An antibody Fv against a YbgC/FadM family thioesterase

The target was a YbgC/FadM family acyl-CoA thioesterase from the Terrabacteria group, possibly one domain of it: MYTYTHHRKVAYHETDKMGITHHANYVKFLEEARVGYLESIGLPFQLFESRGVTSPVVGIQIEYHHPSTFGDELLIAVVVTKYTGVRYEVAYEITQASDGAQVAVASSKHCFLAESKVVSLKKACPDLHETFSRRIAEA

The starting antibody was this: VH: QVQLVESGGGVVQPGRSLRLSCAASGFTFNLYRMHWIRQSPGKGLEWVAIIGWVPDIKYYADSVKGRFTISRDNSKNTLYLQMNSLRAEDTAVYYCAKGMWPSLFAGYYMDVWGQGTTVTVSS VL: DIQMTQSPSTLSTSVGDRVTITCRASQSVYDDVAWYQQKPGKAPKLLIYKNKNLESGVPSRFSGSGSGTEFTLTISSLQPDDFATYYCQQDYKRPTFGQGTKLEIK

Co-folded model of the target and the binder:
């Protein structure tokens, strides 16, 4: 399976009054990492949008293990664990770059829309479907 | 059934290099963290290195940092340890071990171990 | 790195005894401790993960307790098969092991 690592630093404004990263901001970090993953396989969001296709989040699950704070460098490992052409699922792991301390694990579920209807990428964009299918299976 | 088989151990002189391999089967290799652990004769366990399910995420024990390189070839279900500038204190049995899938059991514990391969560094 | 210190280093006991082995971390590792059993000439075997969870196939006489910096492995009634060396390991970040506790027949 093809895997991708997203790097990012926790910004000051992403922390709460206690000085730790607000739990809601991890959802935004997952999006950054997923966008990077798709770009790394040649399927940036702009390409889907140019074809009239969007891919909303259908569900997110996050388990928080340990906090992060301003200035921490986070590694966000990303893999697509399931792809049907209609839906795909992503797994994430967030760790501290410095020492490997585990911050969070997550998963997300996605579908494809065209004209506000759920579509099969195989039918709607066969070339994007072929690229998605091939690239996510690469070792 | 999960199986890990180490190879590549042997007797080498100080300053030389050796590469260990670990052949994995019975699980989806590329989804799991993998470890090398060593045990000196009459001594305890020492963790050596970890490689994430994303291969660019690697960590090393301070005793081997800069000399050892962990790597994996997911197409061959094989874990490697490149050991350079070997020292007498590197003499040990080296174990390959399987970590956990992060989305279910976040942690750096090791549920399956190989039988080990012996590295002896002596003049 | 986080130092893990086990005590005792050797314990002489009899079948049927209650055994406790202690592991101390140099800083808080929360509940992120694993315990391993190793018999001579064999690879280590995972007994307990995340402090309190028994690995599949491990007898219920084994249990883990503690939190933060102090952890205990307990064997409620020692069996002949339990004479081995036991290691704790923090799994919070880059793994580190305790020195081991050898459990011997009295």
């Amino acid at each position: 399976m093809y895997t991708y690592t997203h790097h990012r630093k926790v910004a000051y404004h992403e922390t709460d009054k206690m000085g730790i990263t607000h739990h809601a901001n991890y959802v935004k970090f997952l999006e950054e990492a997923r966008v990077g993953y798709l770009e790394s396989i040649g399927l940036p969001f702009q390409l889907f949008e140019s074809r009239g296709v969007t891919s909303p989040v259908v569900g997110i699950q996050i388990e928080y293990h340990h906090p992060s704070t301003f200035g921490d460098e986070l590694l966000i490992a990303v893999v697509v664990t399931k792809y049907t052409g209609v839906r795909y699922e992503v797994a994430y792991e967030i760790t501290q770059a410095s020492d490997g301390a585990q911050v969070a694990v997550a998963s997300s579920k996605h579908c494809f829309l065209a004209e506000s209807k759920v579509v099969s990428l195989k039918k709607a964009c066969p070339d994007l479907h072929e690229t998605f299918s091939r690239r996510i299976a690469e070792a | 059934q999960v199986q890990l088989v180490e190879s590549g151990g042997g007797v080498v002189q100080p300053g030389r290099s050796l590469r260990l391999s670990c052949a994995a089967s019975g699980f989806t290799f590329n989804l799991y963290r993998m470890h090398w652990i060593r045990q000196s004769p009459g001594k305890g366990l020492e963790w050596v290195a970890i490689i994430g399910w994303v291969p660019d995420i690697k960590y090393y024990a301070d005793s081997v940092k800069g000399r050892f390189t962990i790597s994996r070839d997911n197409s061959k279900n094989t874990l490697y340890l490149q050991m350079n500038s070997l020292r007498a204190e590197d003499t040990a049995v080296y174990y390959c071990a399987k970590g956990m899938w992060p989305s279910l059991f976040a942690g750096y514990y090791m549920d399956v171990w190989g039988q080990g391969t012996t590295v002896t560094v002596s003049s | 790195d986080i130092q893990m210190t086990q005590s005792p280093s050797t314990l002489s006991t009899s079948v049927g005894d209650r055994v406790t082995i202690t592991c101390r971390a140099s800083q808080s590792v929360y509940d992120d401790v694993a315990w391993y059993q190793q018999k001579p000439g064999k690879a280590p075997k995972l007994l307990i993960y995340k402090n309190k969870n028994l690995e599949s196939g491990v007898p219920s006489r084994f249990s883990g307790s503690g939190s933060g910096t102090e952890f205990t492995l307990t064997i409620s009634s020692l069996q002949p098969d339990d004479f081995a060396t036991y290691y704790c390991q923090q799994d919070y970040k880059r793994p580190t092991f305790g020195q081991g506790t050898k459990l011997e027949i009295k």

The site combined strand residues, including Ala77 to Val79 and Glu93, with loops carrying His66 and Gln96 to Gln102. The heavy chain covered the strands, and both chains reached the loops. Numbering runs sequentially along each chain. All structures and binding effects here were computed, not measured.

1. We begin with heavy valine 54 to isoleucine, plus light aspartate 91 to methionine. Val54 rested against target Thr3 and Ala77, while Asp91 grazed Gln102. The pair seemed to diminish predicted affinity sharply. No reliable complex emerged. Extra bulk may have crowded the strands, but neither mutation was tested alone.

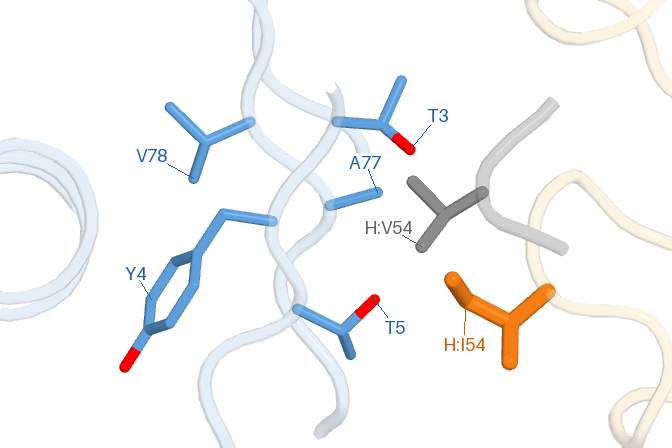
Heavy valine 54 to isoleucine near target Thr3 and Ala77, with the old side chain gray, the new one orange and target residues blue. In every panel, a dashed line is a polar contact in that particular model; the text counts only contacts that most of the models share.

2. Next came heavy tryptophan 53 to isoleucine, with light arginine 94 to threonine. Trp53 lay across target Thr3, Ala77 to Val79 and Glu93, hydrogen-bonding to that glutamate; Arg94 bonded backbone to backbone with Asp99. Once these mutations were made, the modelled interaction was badly undermined. The antibody had no convincing placement. Isoleucine offers neither the indole's broad face nor its hydrogen-bond donor, a plausible but unisolated cause.

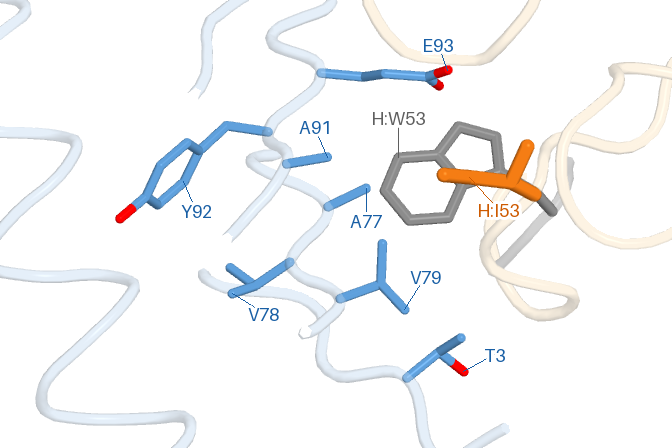
Heavy tryptophan 53 to isoleucine, with target Thr3, Ala77 to Val79 and Glu93.

3. Light aspartate 32 to serine altered a residue hydrogen-bonded to target His66. This was probably a worse binder than the current lead, the calculation said. Serine only brushed the histidine, so the longer, charged carboxylate apparently made the better partner.

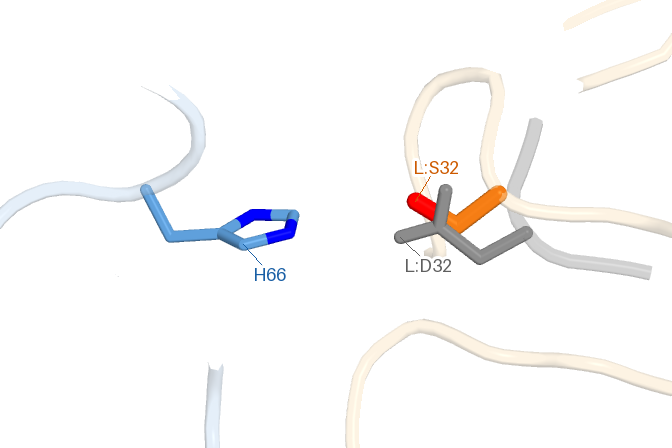
Light aspartate 32 to serine beside target His66.

4. Heavy arginine 33 to isoleucine replaced the salt-bridge partner of target Glu93. Set against the current lead, the mutant was a much weaker binder in the model. It found no dependable pose, presumably because a hydrocarbon side chain left the glutamate without its countercharge.

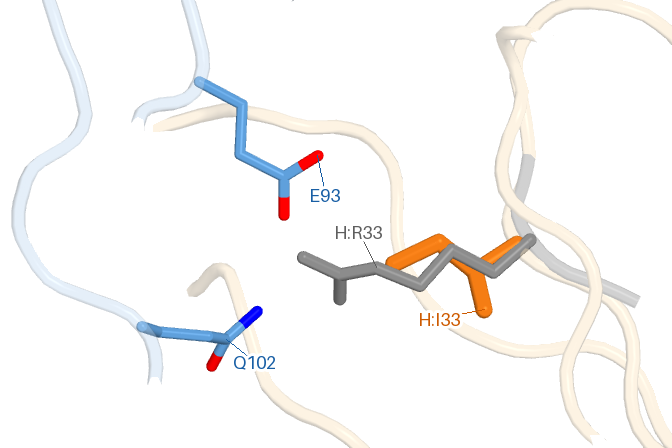
Heavy arginine 33 to isoleucine, with target Glu93 and Gln102.

5. Heavy tryptophan 53 to leucine came with light tyrosine 92 to tryptophan. Trp53 spanned the target's strands, and Tyr92 leaned on His66 and Ala101. Predicted affinity worsened greatly. Again the complex could not be placed with confidence. Both aliphatic replacements for Trp53 had now fared badly, suggesting that its ring mattered, though each had a companion mutation.

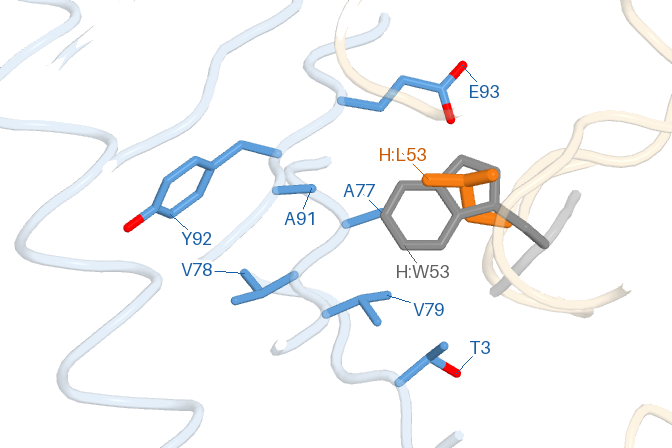
Heavy tryptophan 53 to leucine, with target Ala77 to Val79 and Glu93.

6. Heavy valine 54 to alanine trimmed the side chain touching target Thr3 and Ala77. According to the prediction, this mutant bound far better than the current lead, and it took over. Alanine made only glancing contact with Thr3, Thr5 and Ala77, so added packing could not explain the gain. Perhaps a smaller residue let the loop settle, which would also fit the earlier isoleucine result.

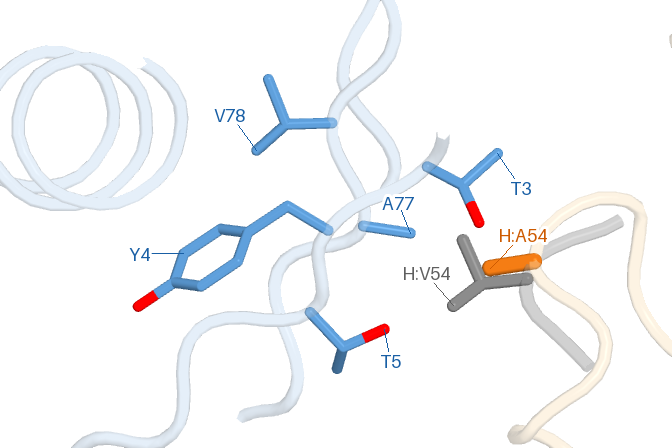
Heavy valine 54 to alanine near target Thr3, Thr5 and Ala77.

7. Heavy phenylalanine 105 to tyrosine was paired with heavy glycine 107 to arginine. Phe105 skimmed target His65 and Val105, and the backbone of Gly107 hydrogen-bonded to Gln102. Together they seemed to cut computed affinity severely. No trustworthy arrangement was found. The loop may have needed glycine's flexibility or small size, although the tyrosine could have contributed.

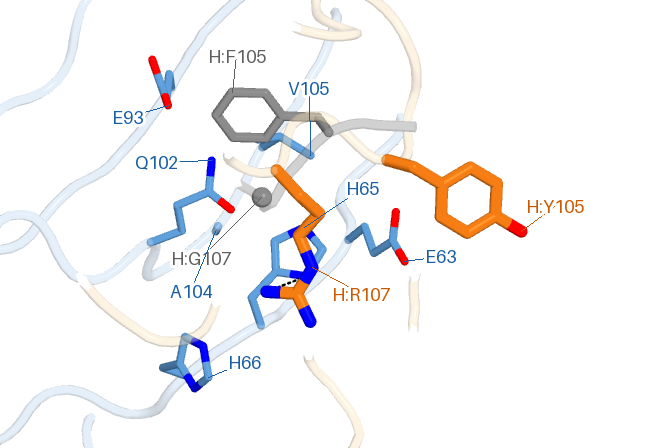
Heavy glycine 107 to arginine and phenylalanine 105 to tyrosine, with target His65, Gln102 and Val105.

8. Light lysine 93 to aspartate reversed the charge of a residue that lay against target Asp99 and Ala101 and formed a salt bridge with the former. With that change, the predicted interaction was greatly weakened. The antibody shifted, leaving Asp93 just touching His66. Heavy Asp56, Tyr59 and Tyr108 lost hydrogen bonds, and new contacts with target Met1, Val79 and Thr95 did not compensate. Repulsion from Asp99 was the likely trigger.

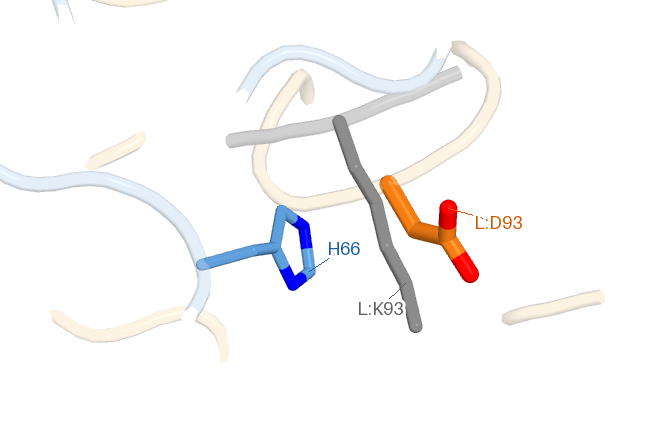
Light lysine 93 to aspartate near target His66, with the old binder laid onto the new pose.

9. Heavy tyrosine 59 to arginine came with light arginine 94 to threonine. Tyr59 hydrogen-bonded to the target's Gln96 backbone and packed against Asp99 and Gly100; Arg94 at this point only grazed Asp99. The model marked this as probably a poorer binder than the current lead. Yet Arg59 kept those contacts and added a bond to the Ala97 backbone, while Thr94 made a backbone bond with Asp99. Elsewhere, heavy Leu31 left target Met1 and heavy Leu104 reached Ala91. These contacts did not readily explain the decline.

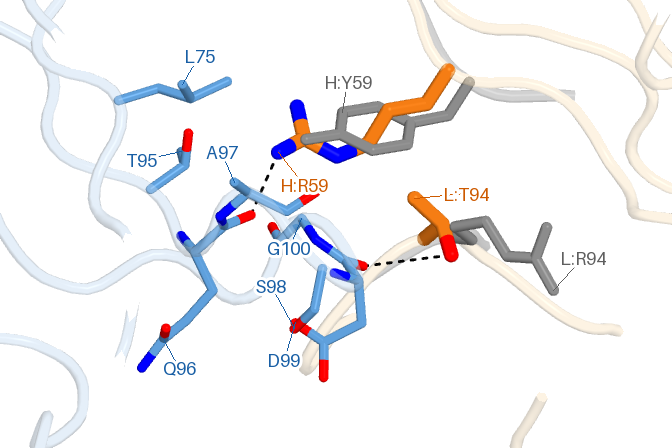
Heavy tyrosine 59 to arginine and light arginine 94 to threonine, with target Gln96 to Gly100.

10. Heavy arginine 33 to lysine was combined with heavy leucine 104 to phenylalanine. Arg33 paired with target Glu93, while Leu104 had no lasting contact. Against the current lead, this was a stronger predicted binder, and it was carried forward. Lysine kept the salt bridge that isoleucine could not have made, and Phe104 packed against Thr81 and Ala91. Heavy Ile57 also reached Ala77, and heavy Tyr59 bonded to Thr95. Retained charge plus added packing may explain the gain, but the credit could not be divided.

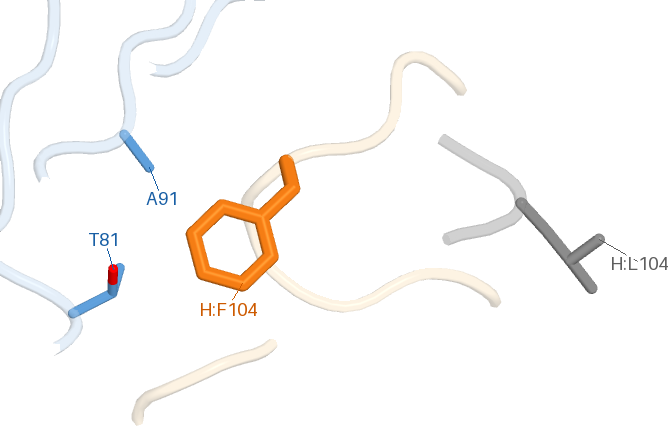
Heavy leucine 104 to phenylalanine near target Thr81 and Ala91, with the old binder laid onto the new pose.

11. Light tyrosine 92 to histidine changed a residue that lay against target His66 and Ala101 and shared a backbone hydrogen bond with Gln102. Computed affinity worsened. His92 touched and hydrogen-bonded to His66 but gave up the other contacts, and light Tyr30 and Asp32 both lost hold of His66. The new bond apparently came at the expense of a better network.

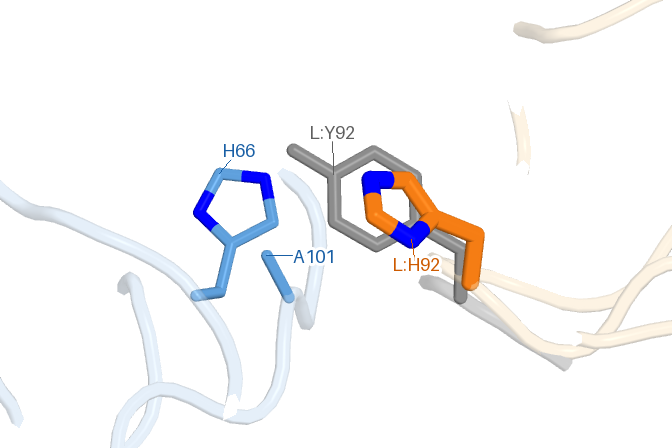
Light tyrosine 92 to histidine, with target His66 and Ala101.

12. Heavy asparagine 30 to glutamate accompanied light arginine 94 to phenylalanine. Asn30 brushed target Met1; Arg94 now packed against Asp99 and bonded to its backbone. The prediction had this mutant binding less well than the current lead. Glu30 gained packing and a hydrogen bond to the Met1 backbone, while Phe94 stayed against Asp99 without the bond. Removing a positive charge near that aspartate may have hurt, as with threonine, though position 94 was never changed alone.

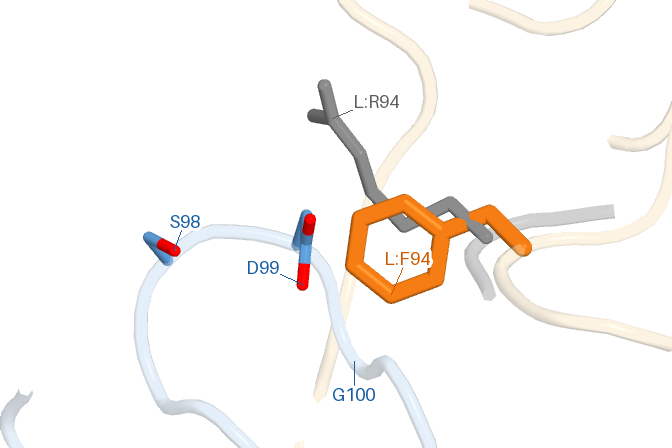
Light arginine 94 to phenylalanine, with target Ser98 to Gly100.

13. Heavy aspartate 56 to tyrosine came with heavy phenylalanine 105 to tryptophan. Asp56 hydrogen-bonded to target Thr5, and Phe105 lightly touched Glu93 and Val105. These mutations seemed to reduce modelled affinity steeply. Tyr56 found no stable contact, and Trp105 touched no more than phenylalanine had. The lost Thr5 bond was the visible suspect, but added bulk at 105 could also have cost something.

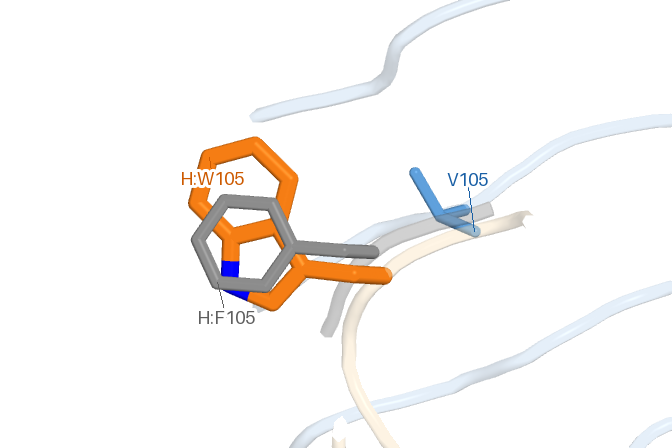
Heavy phenylalanine 105 to tryptophan beside target Val105.

14. Heavy tryptophan 101 to glutamate was joined by heavy tyrosine 108 to lysine. Trp101 by now had no persistent contact, while Tyr108 packed against target Gly100 and Gln102 and bonded to the Gly100 backbone. Once both were made, the predicted interaction was strengthened, and this became the current lead. Glu101 stayed clear of the target, and Lys108 merely grazed Gly100. Heavy Asn30 gained packing on Met1, and heavy Tyr59 traded its Thr95 bond for the Ala97 backbone, while heavy Ile57 left Ala77 and heavy Ala106 left His65. The contacts offered no clear reason for the improvement.

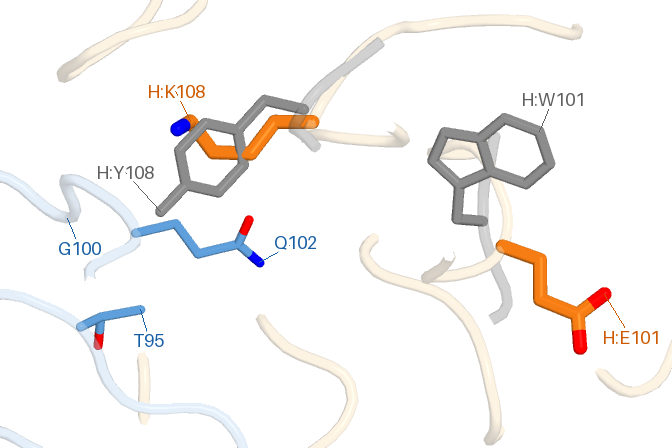
Heavy tyrosine 108 to lysine and tryptophan 101 to glutamate, with target Thr95, Gly100 and Gln102.

That mutant was the best overall, with a confidently modelled interface and predicted binding far better than at the start. It carried heavy Lys33, Ala54, Glu101, Phe104 and Lys108, with the light chain unchanged: VH: QVQLVESGGGVVQPGRSLRLSCAASGFTFNLYKMHWIRQSPGKGLEWVAIIGWAPDIKYYADSVKGRFTISRDNSKNTLYLQMNSLRAEDTAVYYCAKGMEPSFFAGKYMDVWGQGTTVTVSS VL: DIQMTQSPSTLSTSVGDRVTITCRASQSVYDDVAWYQQKPGKAPKLLIYKNKNLESGVPSRFSGSGSGTEFTLTISSLQPDDFATYYCQQDYKRPTFGQGTKLEIK

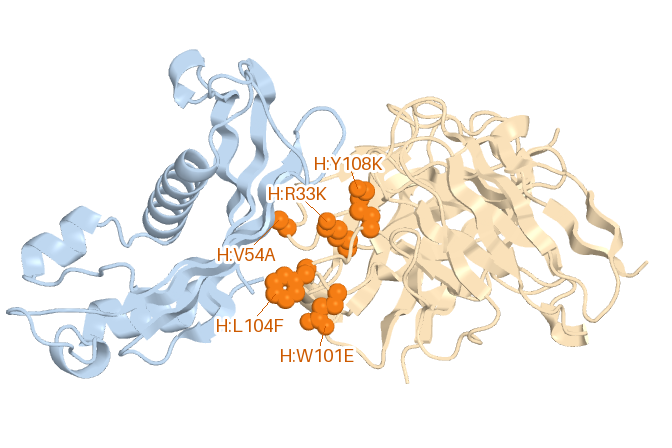
The final complex, with the target pale blue, the binder pale orange and side chains differing from the start as orange spheres.

So what did this target want? On the strands, the predictions favored a positive charge at heavy 33 facing Glu93 and a small residue at heavy 54. With less certainty, they favored tryptophan at heavy 53 across Ala77 to Val79 and aspartate at heavy 56 bonding to Thr5. Phenylalanine at heavy 104 arrived with a gain, although its packing was not evident in the final model.

On the loops, they favored light Asp32 and Tyr92 around His66, and light Lys93 opposite Asp99. Heavy Tyr59 and light Arg94 along that same Asp99 loop, and glycine at heavy 107, also looked worth keeping, though they were only replaced in paired mutations.

Above all, the predictions argued against removing or reversing the charges facing Glu93 and Asp99, and more tentatively against bulk at heavy 54, 105 or 107. Extra hydrogen bonds alone were no guide, since several mutants gained one and were still predicted to bind less well.